The target is the bacterial putative N-acetyltransferase YvbK.

Target sequence: MDYVQVQADMIPIALLLEADPSEENIHSYLHHSMCFVAKDTHQVVAASIVQRKSDALAEILNVSVLASHQRQGIGSQLLQFSLSQLKAKGVFRVELGTGAFGYPLIYYQRLGFRVDAVIKDYFLEHYSEPIYEYGIRHKDMLRLSIDL

Starting minibinder sequence: SDEELLRMFDRVIEKAEARGDEEMVEKIERMEKKFENASDEDKKEKRKKFRKFLIAVWFLGFDV

Predicted structure:
Amino acid sequence: MDYVQVQADMIPIALLLEADPSEENIHSYLHHSMCFVAKDTHQVVAASIVQRKSDALAEILNVSVLASHQRQGIGSQLLQFSLSQLKAKGVFRVELGTGAFGYPLIYYQRLGFRVDAVIKDYFLEHYSEPIYEYGIRHKDMLRLSIDL
Amino acid sequence: SDEELLRMFDRVIEKAEARGDEEMVEKIERMEKKFENASDEDKKEKRKKFRKFLIAVWFLGFDV
């Protein structure tokens, strides 16, 4: 498995749809972001799309792994590679948002991200329909960050 | 666009089916019907609201 930074046009949109169901949303950020991929012999199997917010700060916008390659540690290895590359470029801190429960929260915490802030009632205020997972209504967004 | 939103409905339904989340499947199917039956004027606001909702559902439950 090879980990490398690439230009946005090297990434199949179908791959990025694993983490973002909106092609329009993906196009709105893809070509203005740093793009990191995991690839085997001839296929890109995972991508990490990261936007630099300032000299010291970046935000993760999309982490996608092909369904056939999920749950094999590839996404974690790609994100670790991405963080090492961001550090080399002078980024001091990487952040993202996620729900207050569910798999993505566990995933990022295993990689060393920590809860940095809570946006109370985020999902109540920004969406007109309730979102339930495991029988629990999503209310708060957690901001997670990692210092590099 | 309306076409992109309909594709988003299909993607979220497919993922919810794979998870066995029948309540989400029913909810998204109702949202899709409401969108398709809405007047052209009402579709503008519904497109915006439903698009945000579908992105949030996906964002909260994705796998890597």

All structures and binding effects described here, however plausible, are computed predictions and not measurements.

## Trial 1: M24→Q

M24→Q alters helix 2 of the starting design, the first reference, which has no reliably predicted binding pose from which to read contacts. The mutation is computed to be neutral and is not kept. The pose remains just as uncertain with glutamine.

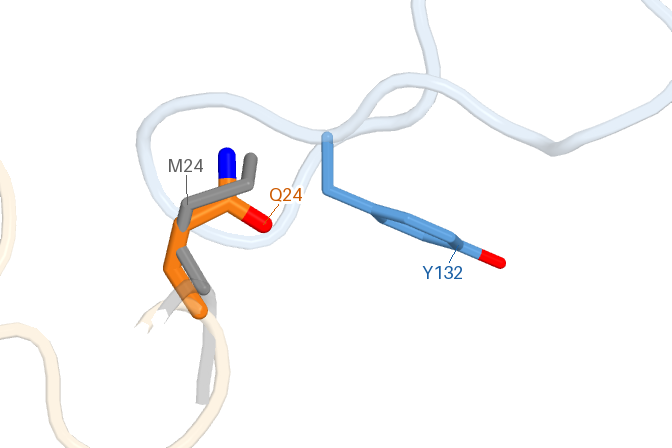
M24→Q beside target Y132, with the old side chain in gray, the new one in orange and target residues in blue. These views use one predicted model apiece and draw its polar contacts as dashes; the discussion ignores those that don't recur across predictions.

## Trial 2: K27→I

K27→I replaces a helix 2 lysine whose contacts are likewise undefined. The variant outperforms the reference in silico and takes its place. A definite pose emerges, with I27 against target E129, P130 and Y132. A branched hydrocarbon probably suits the proline and tyrosine rings better than a flexible, charged side chain does.

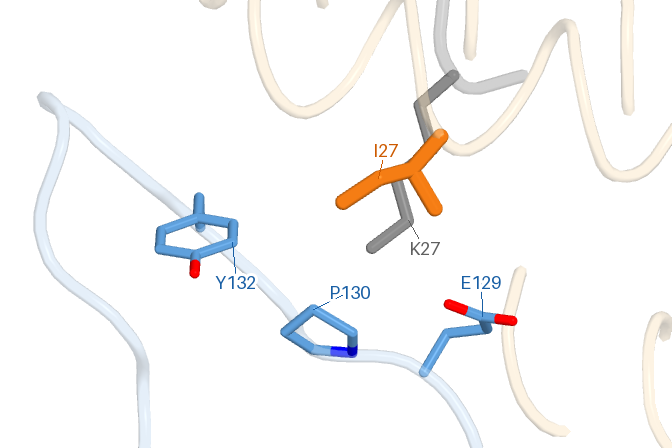
K27→I with target E129, P130 and Y132.

## Trial 3: D63→A

D63→A removes a carboxylate from the binder's tail, where aspartate forms a salt bridge with target R71 and rests against Y103. The computed effect is negligible, and D63 stays. Alanine only grazes target Q70, R71 and Y103, while binder R51 gains contact with target N25. The salt bridge appears dispensable.

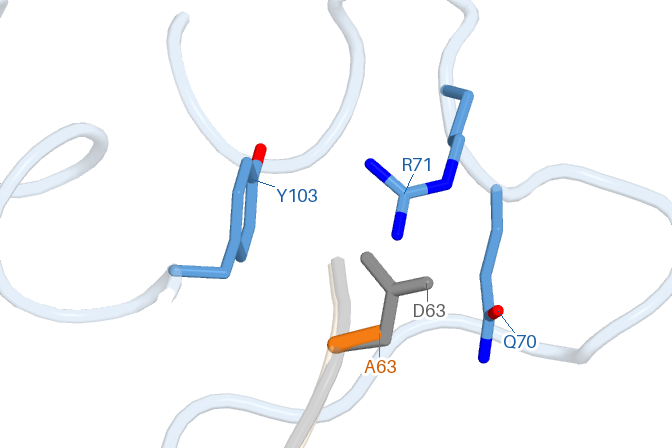
D63→A with target Q70, R71 and Y103.

## Trial 4: I55→L and F62→Y

I55→L changes a helix 3 residue lying against target P21, S22 and N25, and F62→Y changes a tail residue touching target A19, P104 and Y108. The pair is computed to be strongly unfavorable and is discarded. The binder can no longer be placed reliably. Altered branching at 55 or the added hydroxyl at 62 could disturb the fit, but neither is tested alone.

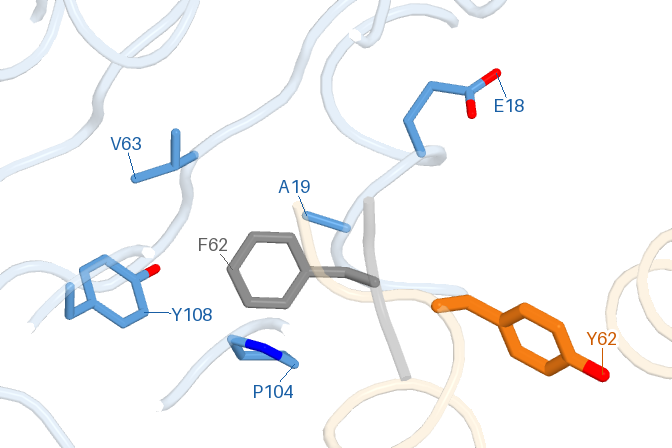
F62→Y with target E18, A19, V63, P104 and Y108.

## Trial 5: F53→I and V64→I

F53→I removes a helix 3 ring that meets target Y127, E129, P130 and I131. V64→I enlarges the terminal valine, which contacts target V63, V65, Y103 and Y107 and shares a backbone hydrogen bond with R71. This variant underperforms severely in silico and is dropped. No dependable pose remains, perhaps through loss of the ring's broad surface, crowding at the terminus, or both.

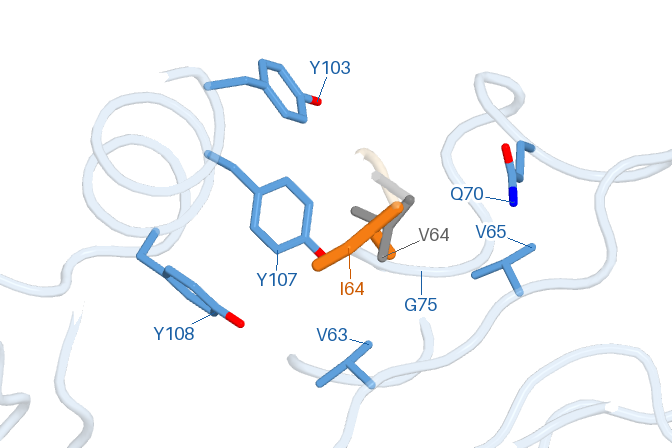
V64→I among target residues including V63, V65, Y103 and Y107.

## Trial 6: R51→H

R51→H replaces a helix 3 arginine that forms a salt bridge with target E24. Predicted performance is essentially unchanged, so the reference stands. Histidine instead touches and hydrogen-bonds to target S22, and one polar contact may substitute for the other.

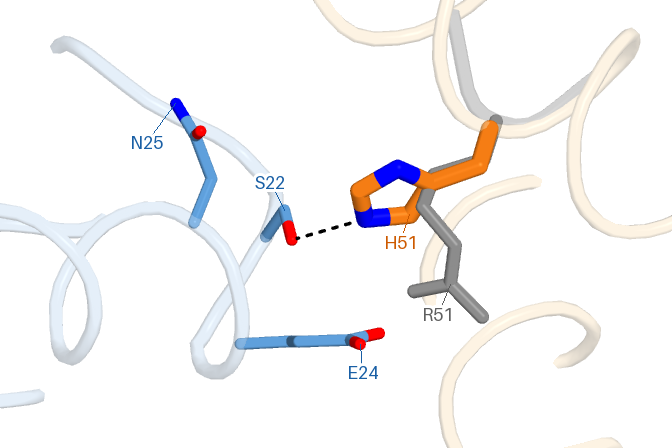
R51→H with target S22, E24 and N25.

## Trial 7: S1→G

S1→G trims the binder's first residue, whose backbone hydrogen-bonds to target E24. The variant ties with the reference in silico and is set aside. Glycine makes only marginal contact with E24, suggesting that this bond at a probably mobile chain end matters little.

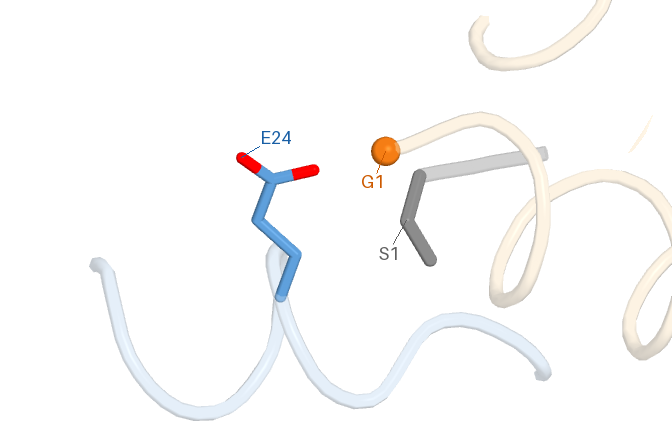
S1→G with target E24.

## Trial 8: M24→Q, K52→R and F53→Y

M24→Q replaces a methionine now resting on target I131 and Y132. In helix 3, K52→R changes a lysine that touches target Y127 and hydrogen-bonds to the H126 backbone, while F53→Y adds a hydroxyl to the ring against target Y127 and E129–I131. Together they are computed to be strongly favorable, and all three enter the reference.

Q24 gives up target I131 but hydrogen-bonds to the Y132 backbone. R52 retains the lysine's contacts and adds packing against target H126, and Y53 retains the ring's contacts while bonding to the target P130 backbone. Elsewhere, binder R11 and D21 gain bonds to the backbones of target L17 and G135, respectively, and binder S1 loses its bond. Adding hydrogen bonds while preserving most packing plausibly explains the gain, though no single mutation can be credited.

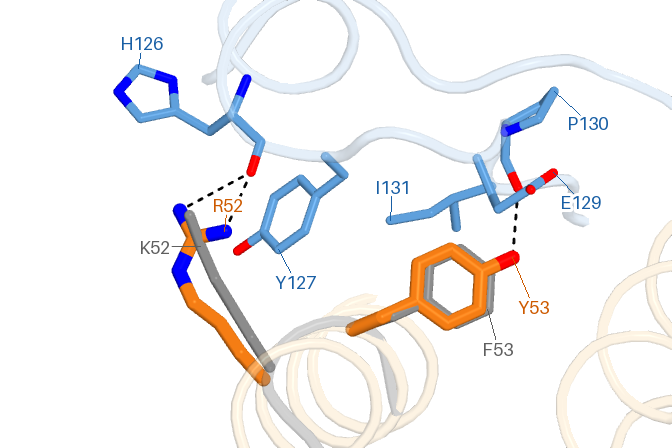
F53→Y and K52→R with target H126, Y127, E129, P130 and I131.

## Trial 9: D21→N and Y53→F

D21→N neutralizes a loop aspartate that touches target E133 and bonds to the backbones of Y134 and G135. Y53→F removes the hydroxyl bonded to the target P130 backbone. The combination is neutral in silico and is not adopted. N21 bonds to the target Y132 backbone, and F53 keeps the ring's packing. Binder Q24 shifts from target Y132 toward I131 and takes over the P130 bond, so gains and losses may cancel.

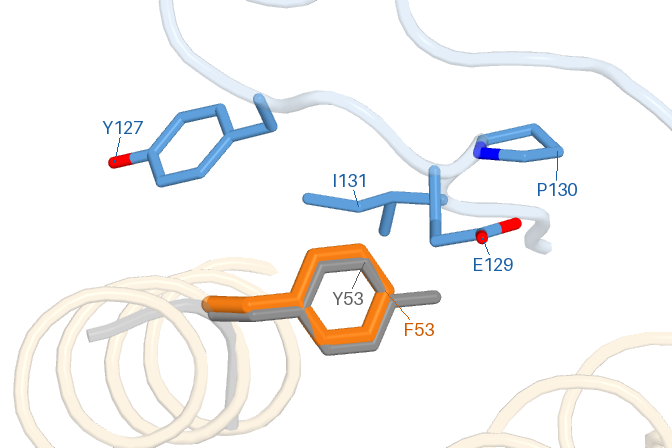
Y53→F with target Y127, E129, P130 and I131.

## Trial 10: G61→S

G61→S adds a side chain at the end of helix 3, where glycine scarcely reaches target E133. No appreciable change is computed, and G61 remains. Serine is similarly peripheral and appears to add nothing, while binder D63 loses its packing against target R71.

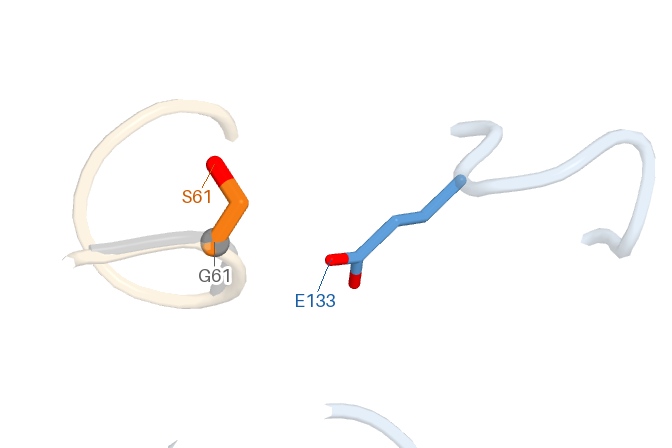
G61→S with target E133.

## Trial 11: D21→K and I55→F

D21→K reverses the charge next to target E133, Y134 and G135, and I55→F enlarges the residue seated on target P21, S22 and N25. In silico the variant underperforms the reference and is rejected. K21 forms a salt bridge with target E133 and bonds to the Y132 backbone. F55 trades isoleucine's partners for target D20, and the polar contacts of binder helix 1 rearrange. Because the lysine's contacts look suitable, bulk at 55 is the likelier cause, although it is not isolated.

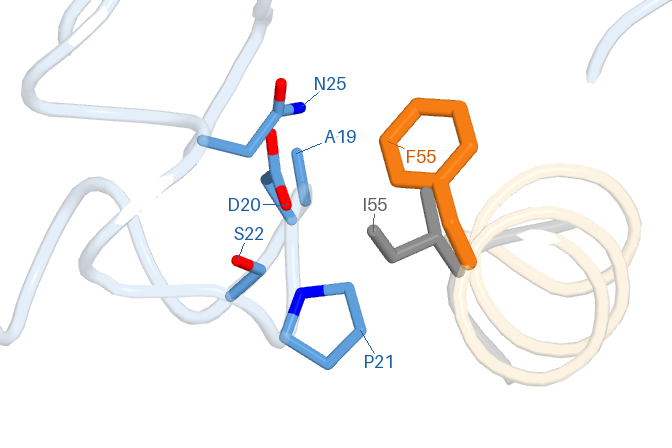
I55→F with target A19, D20, P21, S22 and N25.

## Trial 12: W58→F and F62→Q

W58→F shrinks a helix 3 ring that covers target E18–P21 and hydrogen-bonds to the E18 backbone. F62→Q replaces the ring against target A19, P104 and Y108. The pair is computed to be favorable and is carried forward.

F58 covers the same stretch without the hydrogen bond, whereas Q62 only brushes the target. Binder R11 and V12 settle against target P21, with R11 moving its backbone-directed bond there from L17, and binder D21 loses its bond to target G135. The smaller ring may let helix 1 sit more closely, but the two mutations' contributions cannot be separated.

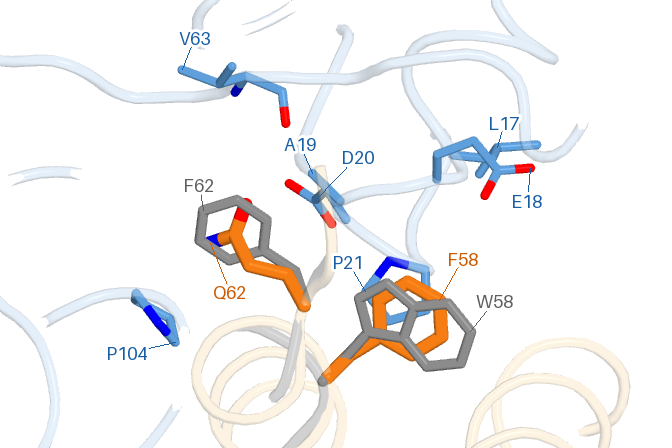
W58→F and F62→Q with target L17–P21, V63 and P104.

## Trial 13: K34→A

K34→A shortens a helix 2 lysine in glancing contact with target E129. The variant matches the reference in silico and is not retained. Alanine has no persistent target contact, consistent with a position outside the core interface.

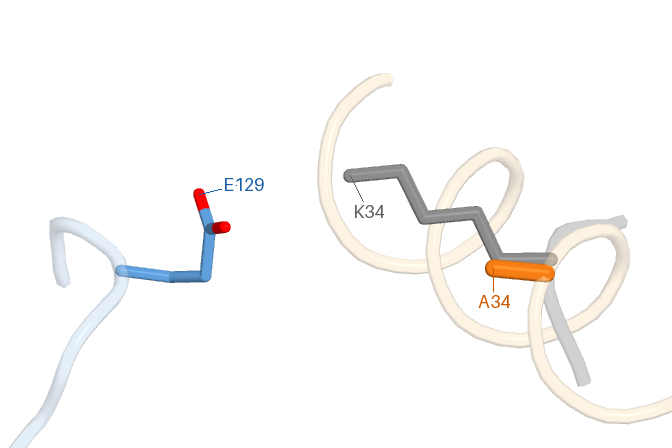
K34→A with target E129.

## Trial 14: F58→Y

F58→Y adds a hydroxyl to the ring over target E18–P21. The computed outcome is level with the reference, which keeps F58. Tyrosine preserves the packing and bonds to the target L17 backbone, while binder K34 gains a salt bridge with target E129. These polar contacts may only repay the cost of displacing water.

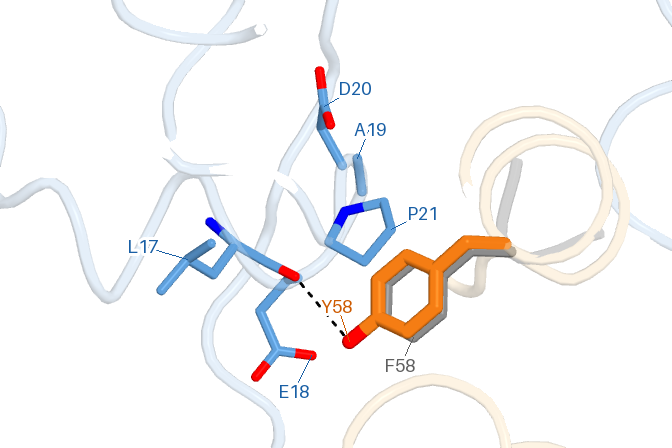
F58→Y with target L17, E18, A19, D20 and P21.

## Trial 15: E4→H and A56→F

E4→H replaces a helix 1 glutamate that hydrogen-bonds to target S22 and the backbones of E23 and E24, despite the like charge of E24. A56→F enlarges a helix 3 alanine facing target Y127. Their computed effect is strongly unfavorable, and neither is kept. H4 hardly reaches the target, F56 contacts target F123, Y127 and M141, and binder L60 loses target I131. Either the lost hydrogen bonds or a bulky ring displacing helix 3 could be responsible.

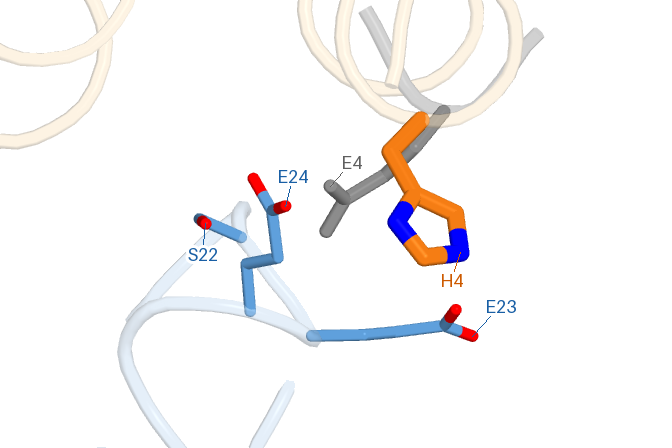
E4→H with target S22, E23 and E24.

## Trial 16: E4→D

E4→D shortens the same glutamate at target S22–E24 while conserving its charge. It makes little difference in silico, and E4 stays. Aspartate still bonds to target S22 and the E23 backbone. Binder S1 gains a bond to target E24, and binder I55 loses target S22. Either carboxylate seems able to cap the exposed backbone amides at the start of this target helix.

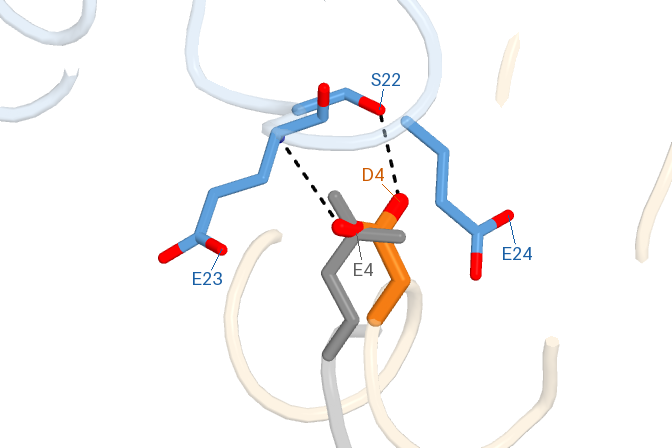
E4→D with target S22, E23 and E24.

## Trial 17: R11→V

R11→V removes a helix 1 arginine that lies along target L17 and P21 and bonds to the P21 backbone. The mutation is computed to be neutral, leaving the reference intact. Valine has no lasting target contact, and binder R51 loses its bond to target S22. Binder Q62 gains one to the target V63 backbone, but the contacts do not clearly explain this tolerance.

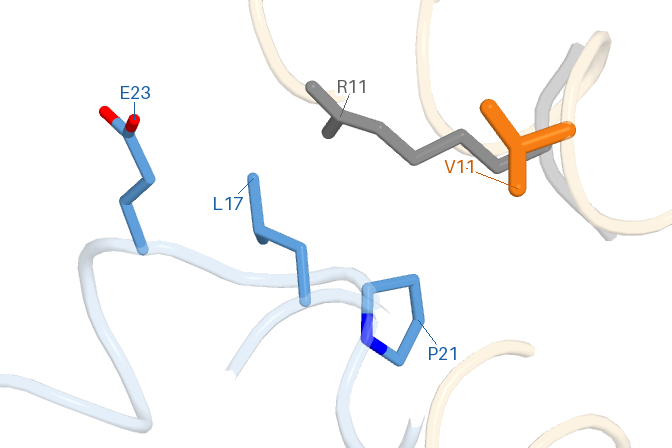
R11→V with target L17, P21 and E23.

## Trial 18: E45→K, R51→K and R52→K

E45→K, R51→K and R52→K all lie in helix 3. E45 has no stable target partner, R51 engages target S22, E24 and N25, and R52 meets target H126 and Y127. The variant performs on a par with the reference in silico and is not taken up. K45 remains out of contact, K51 keeps the hydrogen bond to target S22 and the salt bridge with E24, and K52 reproduces arginine's contacts. Either long cationic side chain apparently serves.

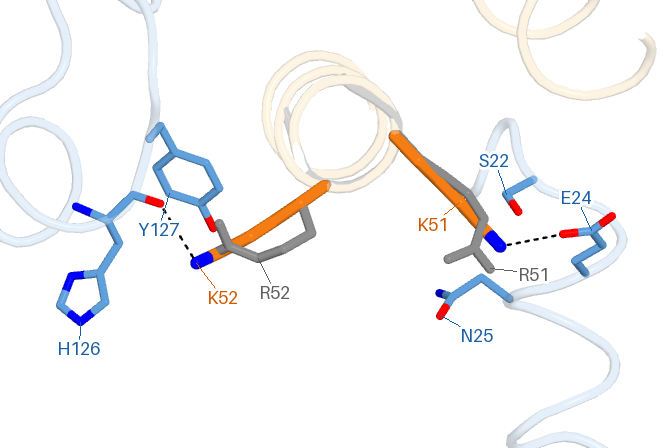
R51→K and R52→K with target S22, E24, N25, H126 and Y127.

## Trial 19: D21→N

D21→N, now made alone, changes the loop aspartate that touches target E133 and bonds to the Y134 backbone. The variant outperforms the reference in silico and replaces it. N21 hydrogen-bonds to target E133 and the Y132 backbone. Binder R19 gains a salt bridge with target E133, and binder Q62 bonds to the target V63 backbone. The amide probably helps by replacing a negative charge near E133 with a hydrogen-bond donor. In trial 9, Y53→F or the different reference may have masked this benefit.

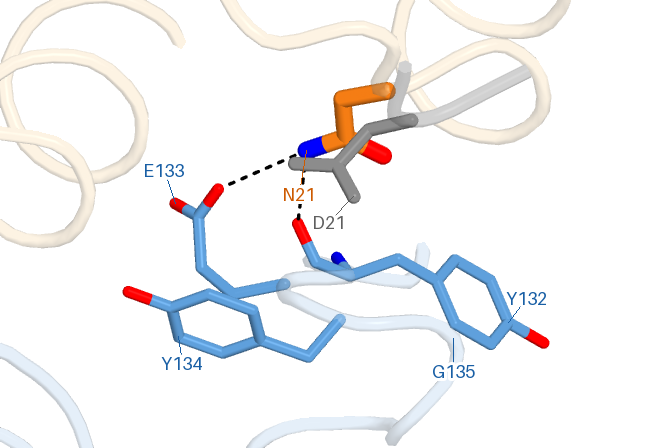
D21→N with target Y132, E133, Y134 and G135.

## Resulting design and target preferences

The best design overall is that of trial 19: SDEELLRMFDRVIEKAEARGNEEQVEIIERMEKKFENASDEDKKEKRKKFRRYLIAVFFLGQDV

It carries D21→N, M24→Q, K27→I, K52→R, F53→Y, W58→F and F62→Q, far outperforms the starting design in silico, and has a confidently predicted interface.

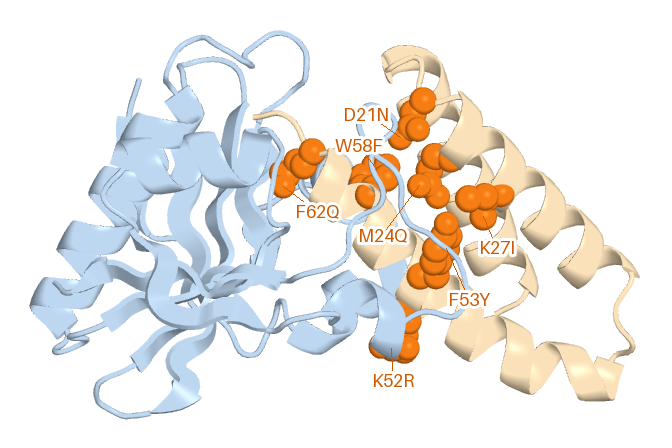
The whole final complex, with the target in pale blue, the binder in pale orange and side chains that differ from the start as orange spheres.

Along target H126–E133, the predictions favor nonpolar packing bordered by hydrogen-bond donors. Binder I27 and N21 have the clearest support, each being favorable as a single mutation. Glutamine at 24, an aromatic ring at 53 (probably best tyrosine) and arginine or lysine at 52 are supported only in combinations. Binder A56, V57 and L60 complete this modelled surface.

At target E18–N25, the predictions favor a binder with isoleucine at 55, phenylalanine or tyrosine at 58 and a carboxylate at 4. In the binder's tail, V64 rests against target Y103 and Y107, and position 62 need not be aromatic. Binder positions 1, 11, 34, 45, 51, 61 and 63 tolerate the substitutions tried.

The predictions argue against lysine at binder position 27 and aspartate at 21. With less certainty, because these mutations come in pairs, they also disfavor reshaping I55, enlarging A56 or V64, placing lysine at 21 or tyrosine at 62, and removing the ring at 53 or the carboxylate at 4.